User: What chemical problem does a nanobody face on the N-terminal histone-binding domain of this Inhibitor of growth protein from Pancrustacea?

Target: MSSALYLEHYLDGLEHLPNELQRNFNLMRDLDYRAQTIMQTIDEKSNEVLNNIAHSDSTTETSRRETIKQIQELFNKAKEFGDDKVQLAIQTYELVDKHIRRLDSDLARFEGEIQDKSSSTCY

Starting nanobody: EVKLVESGGGLVQPGGSLRLSCAASGSISSFNYMGWYRQTPGKQRDLVADILRSGSTLYGDSVKGRFTISRDNTKNTVYLQMNSLKPEDTAVYYCYGVNFRSGYYWGQGTQVTVSS

Computed backbone of the complex, before any changes:
Amino acid sequence: MSSALYLEHYLDGLEHLPNELQRNFNLMRDLDYRAQTIMQTIDEKSNEVLNNIAHSDSTTETSRRETIKQIQELFNKAKEFGDDKVQLAIQTYELVDKHIRRLDSDLARFEGEIQDKSSSTCY
Amino acid sequence: EVKLVESGGGLVQPGGSLRLSCAASGSISSFNYMGWYRQTPGKQRDLVADILRSGSTLYGDSVKGRFTISRDNTKNTVYLQMNSLKPEDTAVYYCYGVNFRSGYYWGQGTQVTVSS
């Protein structure tokens, strides 16, 4: 198989890499938006709890305890989106690494073919 | 290829209820998360609700306490229970699923109209 076929095959594989990267980054952005939305809600609820304490209003202990429980649940949800974003980042790294390793392999073959061709000129 | 088909939309009076269904042609366990968006003519698209693989849920601010997302893995269906409907809930509701290896899957949408 000629060196041109290796290069052509590798370039064909690279044709889709920008699209897959763009998709993965868009998905990460969507996950980040969801996590940020949850964090904003946590901030709002936390400020409500602190404001009620500061004003010494008639808020019951049950109401305060329920709001704190809701905040804890929101943190868990935000962590789930964060964990998904980490998984997607690992997949993106593996995608790029796979193409780098394939390029290294193709280059090593190409260099070997050039070496063999140069050596054969001694005869 | 998994396809998503919404149903259950229609005309309802303010304060009424509707239940939307999103039936998948394949296993919904293949999605990392699923959910609903809605689009109002002349307005920006709203995130309505998400359901993660774990079963955890997220709701948009305008629907919290009124809408409930759920799923049935044996029927490969996601549901949106919409209670206490308001005229501002009038929109086309789109089901979606996300697979981290292949991206987004979208339904065609179902119309919900809240009007007296």

Model: The site is helical and mixes greasy side chains with charges of both signs, so a binder must cover the former while finding partners for the latter. On the target, L27, L31, I38, F81 and L88 lie among basic R23, R34 and K77 and acidic D30, E80 and D84. Nanobody numbering here is sequential along the chain. Every structure and effect is a prediction, with no binding measurements behind it.

User: The starting design is our baseline. What do D50E, S56H, T57W and L58I, written D50->E, S56->H, T57->W and L58->I, do together in CDR2?

Model: They give a predicted gain, and this variant becomes the baseline. E50 retains the salt bridge to target R34. H56 keeps the contacts with target K77 and E80 and adds N76, while W57 preserves a backbone hydrogen bond to K77. I58 still touches target F81 but leaves R34 and I38. Elsewhere, binder Y33 gains packing on F81 and a hydrogen bond to target D84. No single edit can be credited.

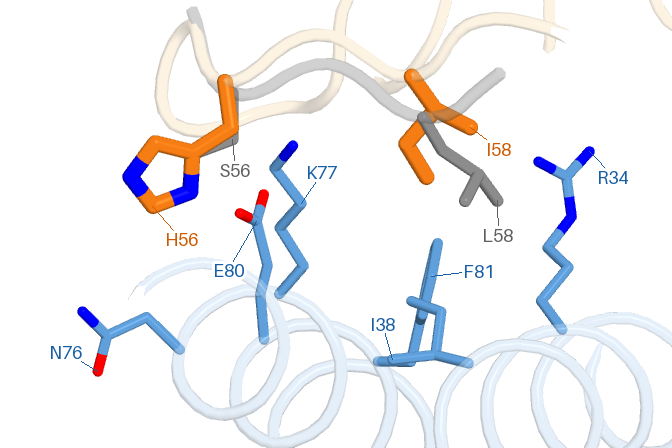
L58->I and S56->H near target R34, N76, K77, E80 and F81, with old side chains gray, new ones orange and target residues blue. The close-ups each come from a single predicted structure, whose polar contacts are dashed; only those that persist from model to model count as bonds in the text.

User: What about E50->D alone?

Model: The predicted effect is strongly negative, and no reliable pose emerges. Aspartate is one carbon shorter, which might strain the salt bridge to target R34. Yet D50 makes that bridge in the starting design, so any difficulty seems to depend on its neighbours.

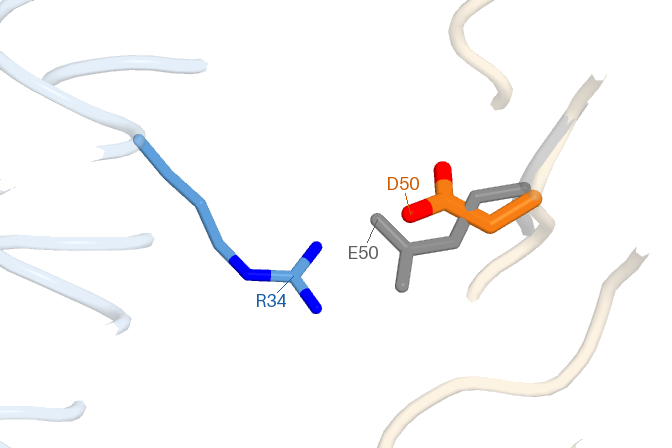
E50->D beside target R34, overlaid on the baseline pose.

User: How does Y33->F fare with I58->L, V98->L and N99->D?

Model: It scores far below the baseline, with no trustworthy placement. In CDR1, Y33->F removes the hydroxyl that bonds to target D84. I58->L reshapes a contact with target F81, and the two CDR3 edits alter residues that only graze target L27. Their contributions cannot be separated.

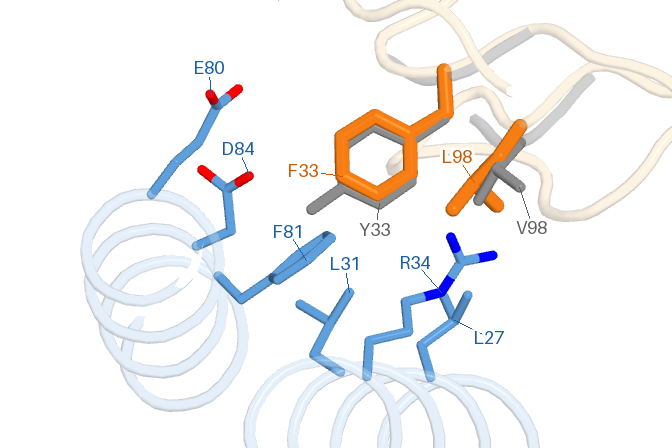
Y33->F and V98->L near target L27, L31, R34, F81 and D84, overlaid on the baseline pose.

User: And Y33->R, S54->V, Y96->V and F100->N?

Model: The modelled interaction gets much weaker, and the pose is unresolved. Three aromatic rings disappear, including Y33 against target L31, R34 and F81, and F100 against target D84 and L88. Valine also lacks the S54 hydroxyl that bonds to target E80. Any of these could matter.

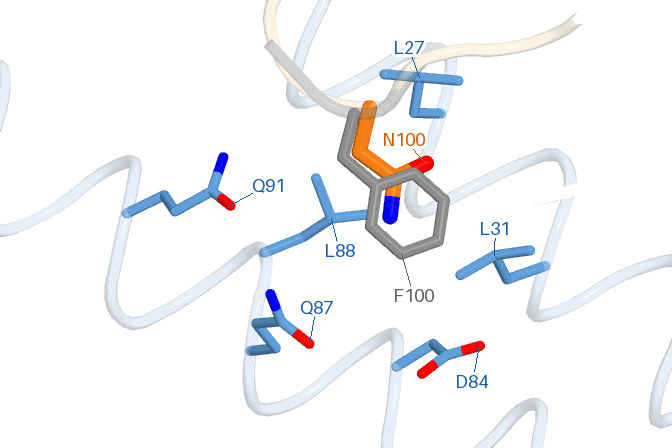
F100->N near target L31, D84, Q87 and L88, overlaid on the baseline pose.

User: What happens with W57->T?

Model: The predicted effect is about neutral, so the baseline keeps W57. Either residue bonds to target K77 through the backbone, which needs no particular side chain. In CDR3, R101 picks up target Q91 while F100 loses target L88.

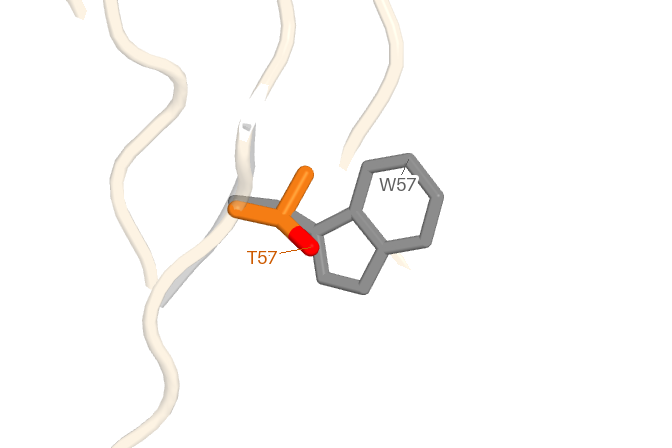
W57->T, with no target residue near enough to be drawn.

User: What does Y33->F do by itself?

Model: It brings a predicted loss. The ring still lies against target L31 and R34, but loses F81 and the hydrogen bond to D84. Binder R53 also loses its links to target E80 and D84. The hydroxyl therefore seems to help organize this polar patch.

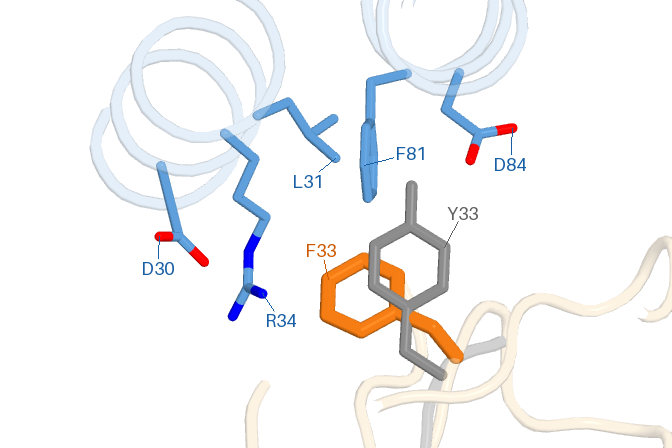
Y33->F among target D30, L31, R34, F81 and D84.

User: Suppose we combine S54->I, N99->T and Y104->N.

Model: A large predicted loss follows, without a dependable pose. Isoleucine cannot replace the S54 side-chain hydrogen bond to target E80. In CDR3, asparagine is much smaller than Y104, which touches target L27 and bonds to D30. Both are plausible causes, and N99->T cannot be excluded.

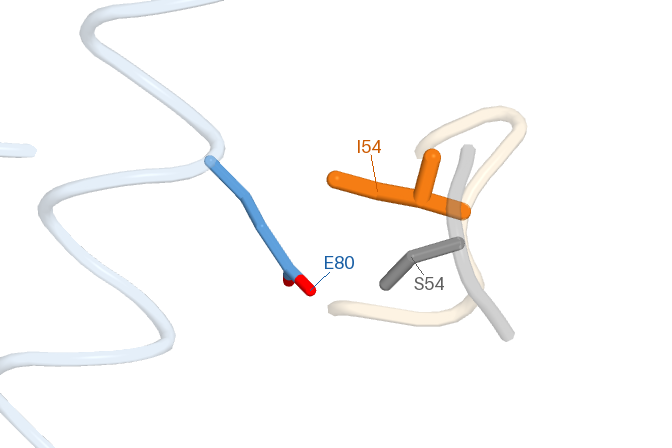
S54->I beside target E80.

User: How about R53->K, W57->L, I58->M and G103->S?

Model: This variant scores below the baseline. K53 keeps the backbone bond to target E80 and the salt bridge to D84, and adds a hydrogen bond to Q87. L57 keeps its backbone bond, and S103 bonds to target R23. However, M58 trades target F81 for K77, and binder R101 loses its backbone bond to R23. Those losses may outweigh the new polar contacts.

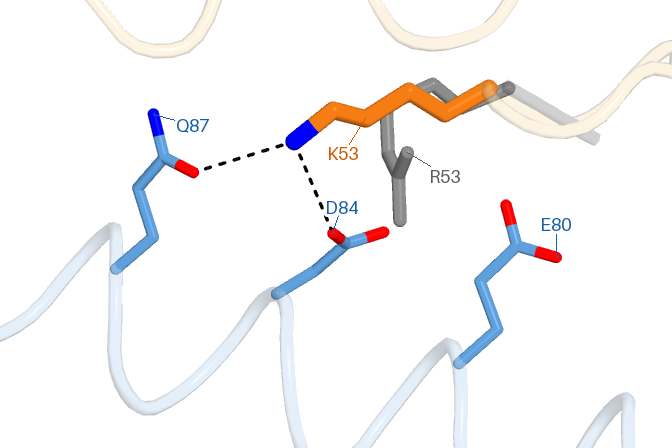
R53->K near target E80, D84 and Q87.

User: What comes of E50->D, F100->L and Y104->R?

Model: The modelled interaction gets stronger, making this the baseline. R104 replaces tyrosine's L27 contact and D30 hydrogen bond on the target with a salt bridge to D30, though it sits near the like charge of R34. L100 keeps target D84, exchanges L88 for Q87 and bonds to Q91 through the backbone. D50 still pairs with R34.

The surrounding network shifts too. Binder Y33 switches its hydrogen bond from D84 to D30, binder N32 takes up D84, and framework Y37 bonds to R34. Binder R53 loses its D84 bridge, and H56 its E80 bond. Since E50->D alone gives a large predicted loss, its effect evidently depends on the accompanying edits.

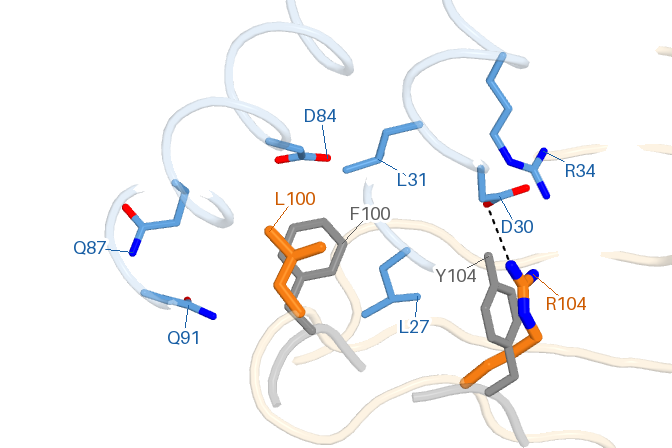
F100->L and Y104->R near target L27, D30, R34, D84, Q87 and Q91.

User: What is the effect of L52->A in CDR2?

Model: It is strongly negative in the prediction, leaving no credible pose. L52 rests against target E80 and F81. Alanine's methyl group probably cannot fill that space, which suggests that this nonpolar contact anchors the loop.

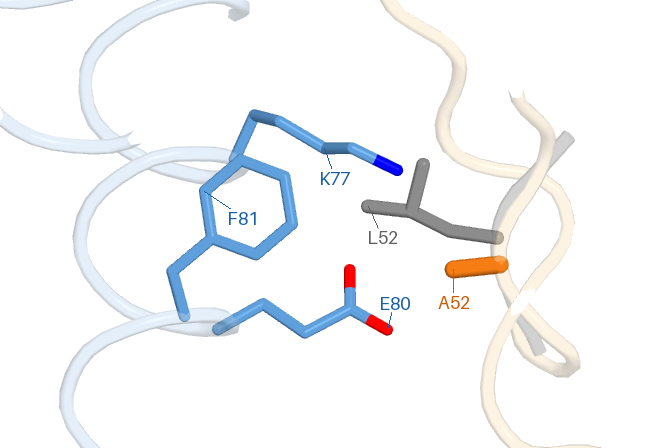
L52->A near target K77, E80 and F81.

User: And S54->D with H56->S and R104->A?

Model: The variant scores far below the baseline and cannot be placed with confidence. D54 would bring a negative charge next to target E80, S56 removes the ring lying on target K77, and A104 gives up the salt bridge to target D30. Each could contribute.

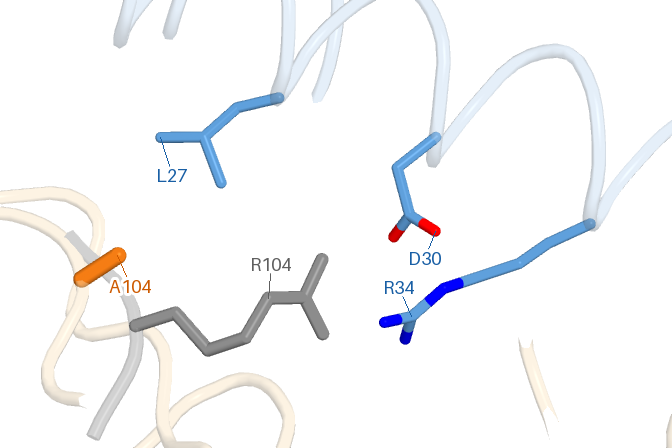
R104->A near target L27, D30 and R34.

User: What does W57->T do on the present baseline?

Model: Here the predicted effect is positive, and T57 is carried forward. The backbone bond to target K77 persists, and neighbouring I58 now touches K77 too. The smaller side chain may let the loop settle, but the same edit is neutral on the earlier baseline, so the benefit appears to depend on context.

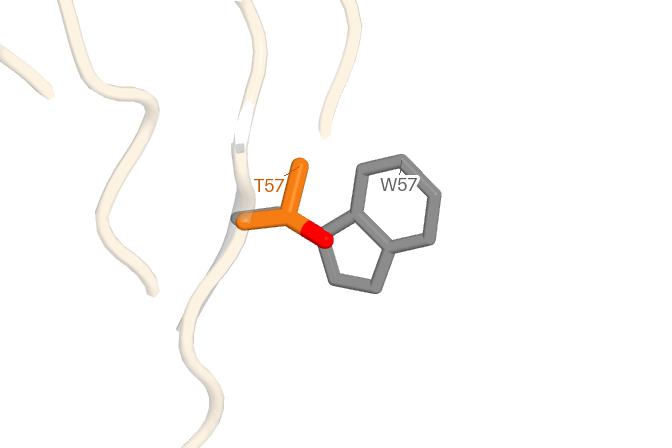
W57->T, with no target residue within drawing range.

User: How do R53->Y, Y96->Q and R101->K fare?

Model: They produce a large predicted loss, and the pose becomes uncertain. In the baseline, Y96 bonds to target R34, and R101 lies against target Q91. R53 and R101 also make backbone bonds, to target E80 and R23, which new side chains could in principle keep. The contacts do not single out a cause.

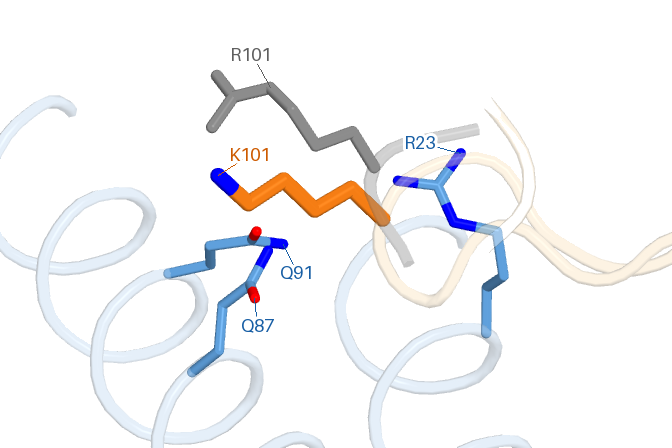
R101->K near target R23, Q87 and Q91, overlaid on the baseline pose.

User: What about D50->Q, L52->M and S102->G?

Model: The modelled interaction becomes far weaker, with no convincing pose. Neutral glutamine cannot form the salt bridge to target R34. Methionine puts a flexible chain where branched leucine meets target F81, and glycine may loosen CDR3 near target R23. The blame could be shared.

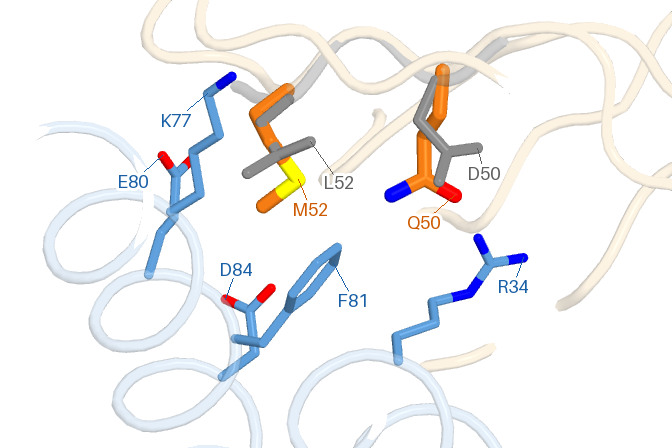
L52->M and D50->Q near target R34, E80 and F81, overlaid on the baseline pose.

User: What does N32->E do in CDR1?

Model: It scores far below the baseline, and no binding arrangement is reliably predicted. The N32 amide hydrogen-bonds to target D84. Glutamate is longer and negatively charged, so it probably replaces that bond with repulsion.

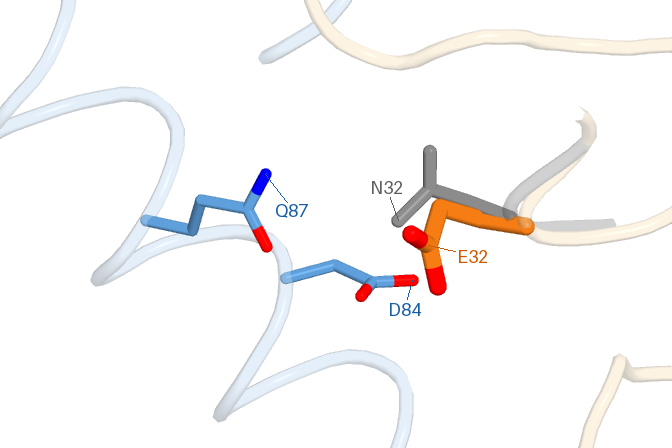
N32->E near target D84 and Q87, overlaid on the baseline pose.

User: And I58->Y?

Model: The predicted effect is strongly negative, with no well-defined pose. I58 fits against target K77 and F81, where a long, rigid tyrosine may be too bulky.

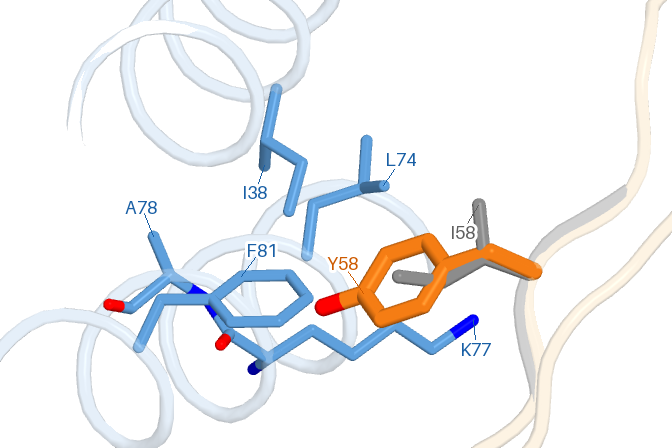
I58->Y near target I38, K77, A78 and F81, overlaid on the baseline pose.

User: Which design comes out best overall?

Model: It is the baseline reached with the second W57->T edit. It differs from the start by S56->H, L58->I, F100->L and Y104->R, as positions 50 and 57 return to their original residues. It scores far above the start, although confidence in its predicted interface is only moderate.

Final nanobody: EVKLVESGGGLVQPGGSLRLSCAASGSISSFNYMGWYRQTPGKQRDLVADILRSGHTIYGDSVKGRFTISRDNTKNTVYLQMNSLKPEDTAVYYCYGVNLRSGRYWGQGTQVTVSS

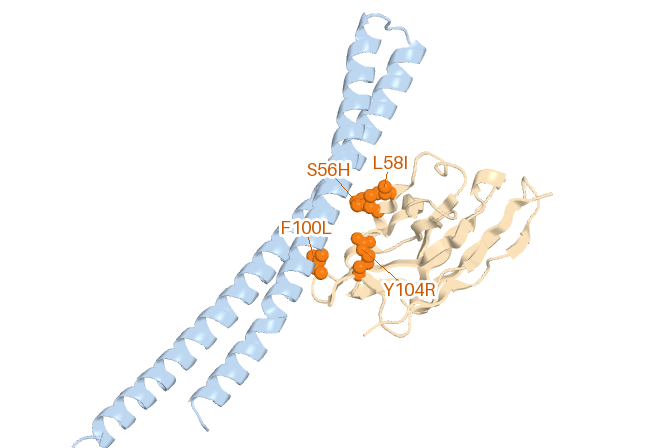
The final complex, with the target pale blue, the nanobody pale orange and side chains that differ from the start as orange spheres.

User: So what does this target want from a binder?

Model: The predictions favor compact nonpolar packing on target F81, surrounded by matched polar groups. Single edits give the clearest support: leucine at binder position 52 and isoleucine at 58 against F81, a neutral amide at 32 for target D84, and tyrosine at 33, whose ring covers target L31 and R34 while its hydroxyl finds an aspartate.

Position 50 appears to need an acid for target R34, with the preferred length depending on context. Evidence from combined edits is less direct, but favors S54 for target E80, H56 against K77, L100 near Q87 and R104 opposite D30. Position 57 binds through its backbone, and threonine suffices there.

The predictions argue against shrinking L52, putting a bulky ring at 58, removing the Y33 hydroxyl or placing a negative charge at 32, facing target D84.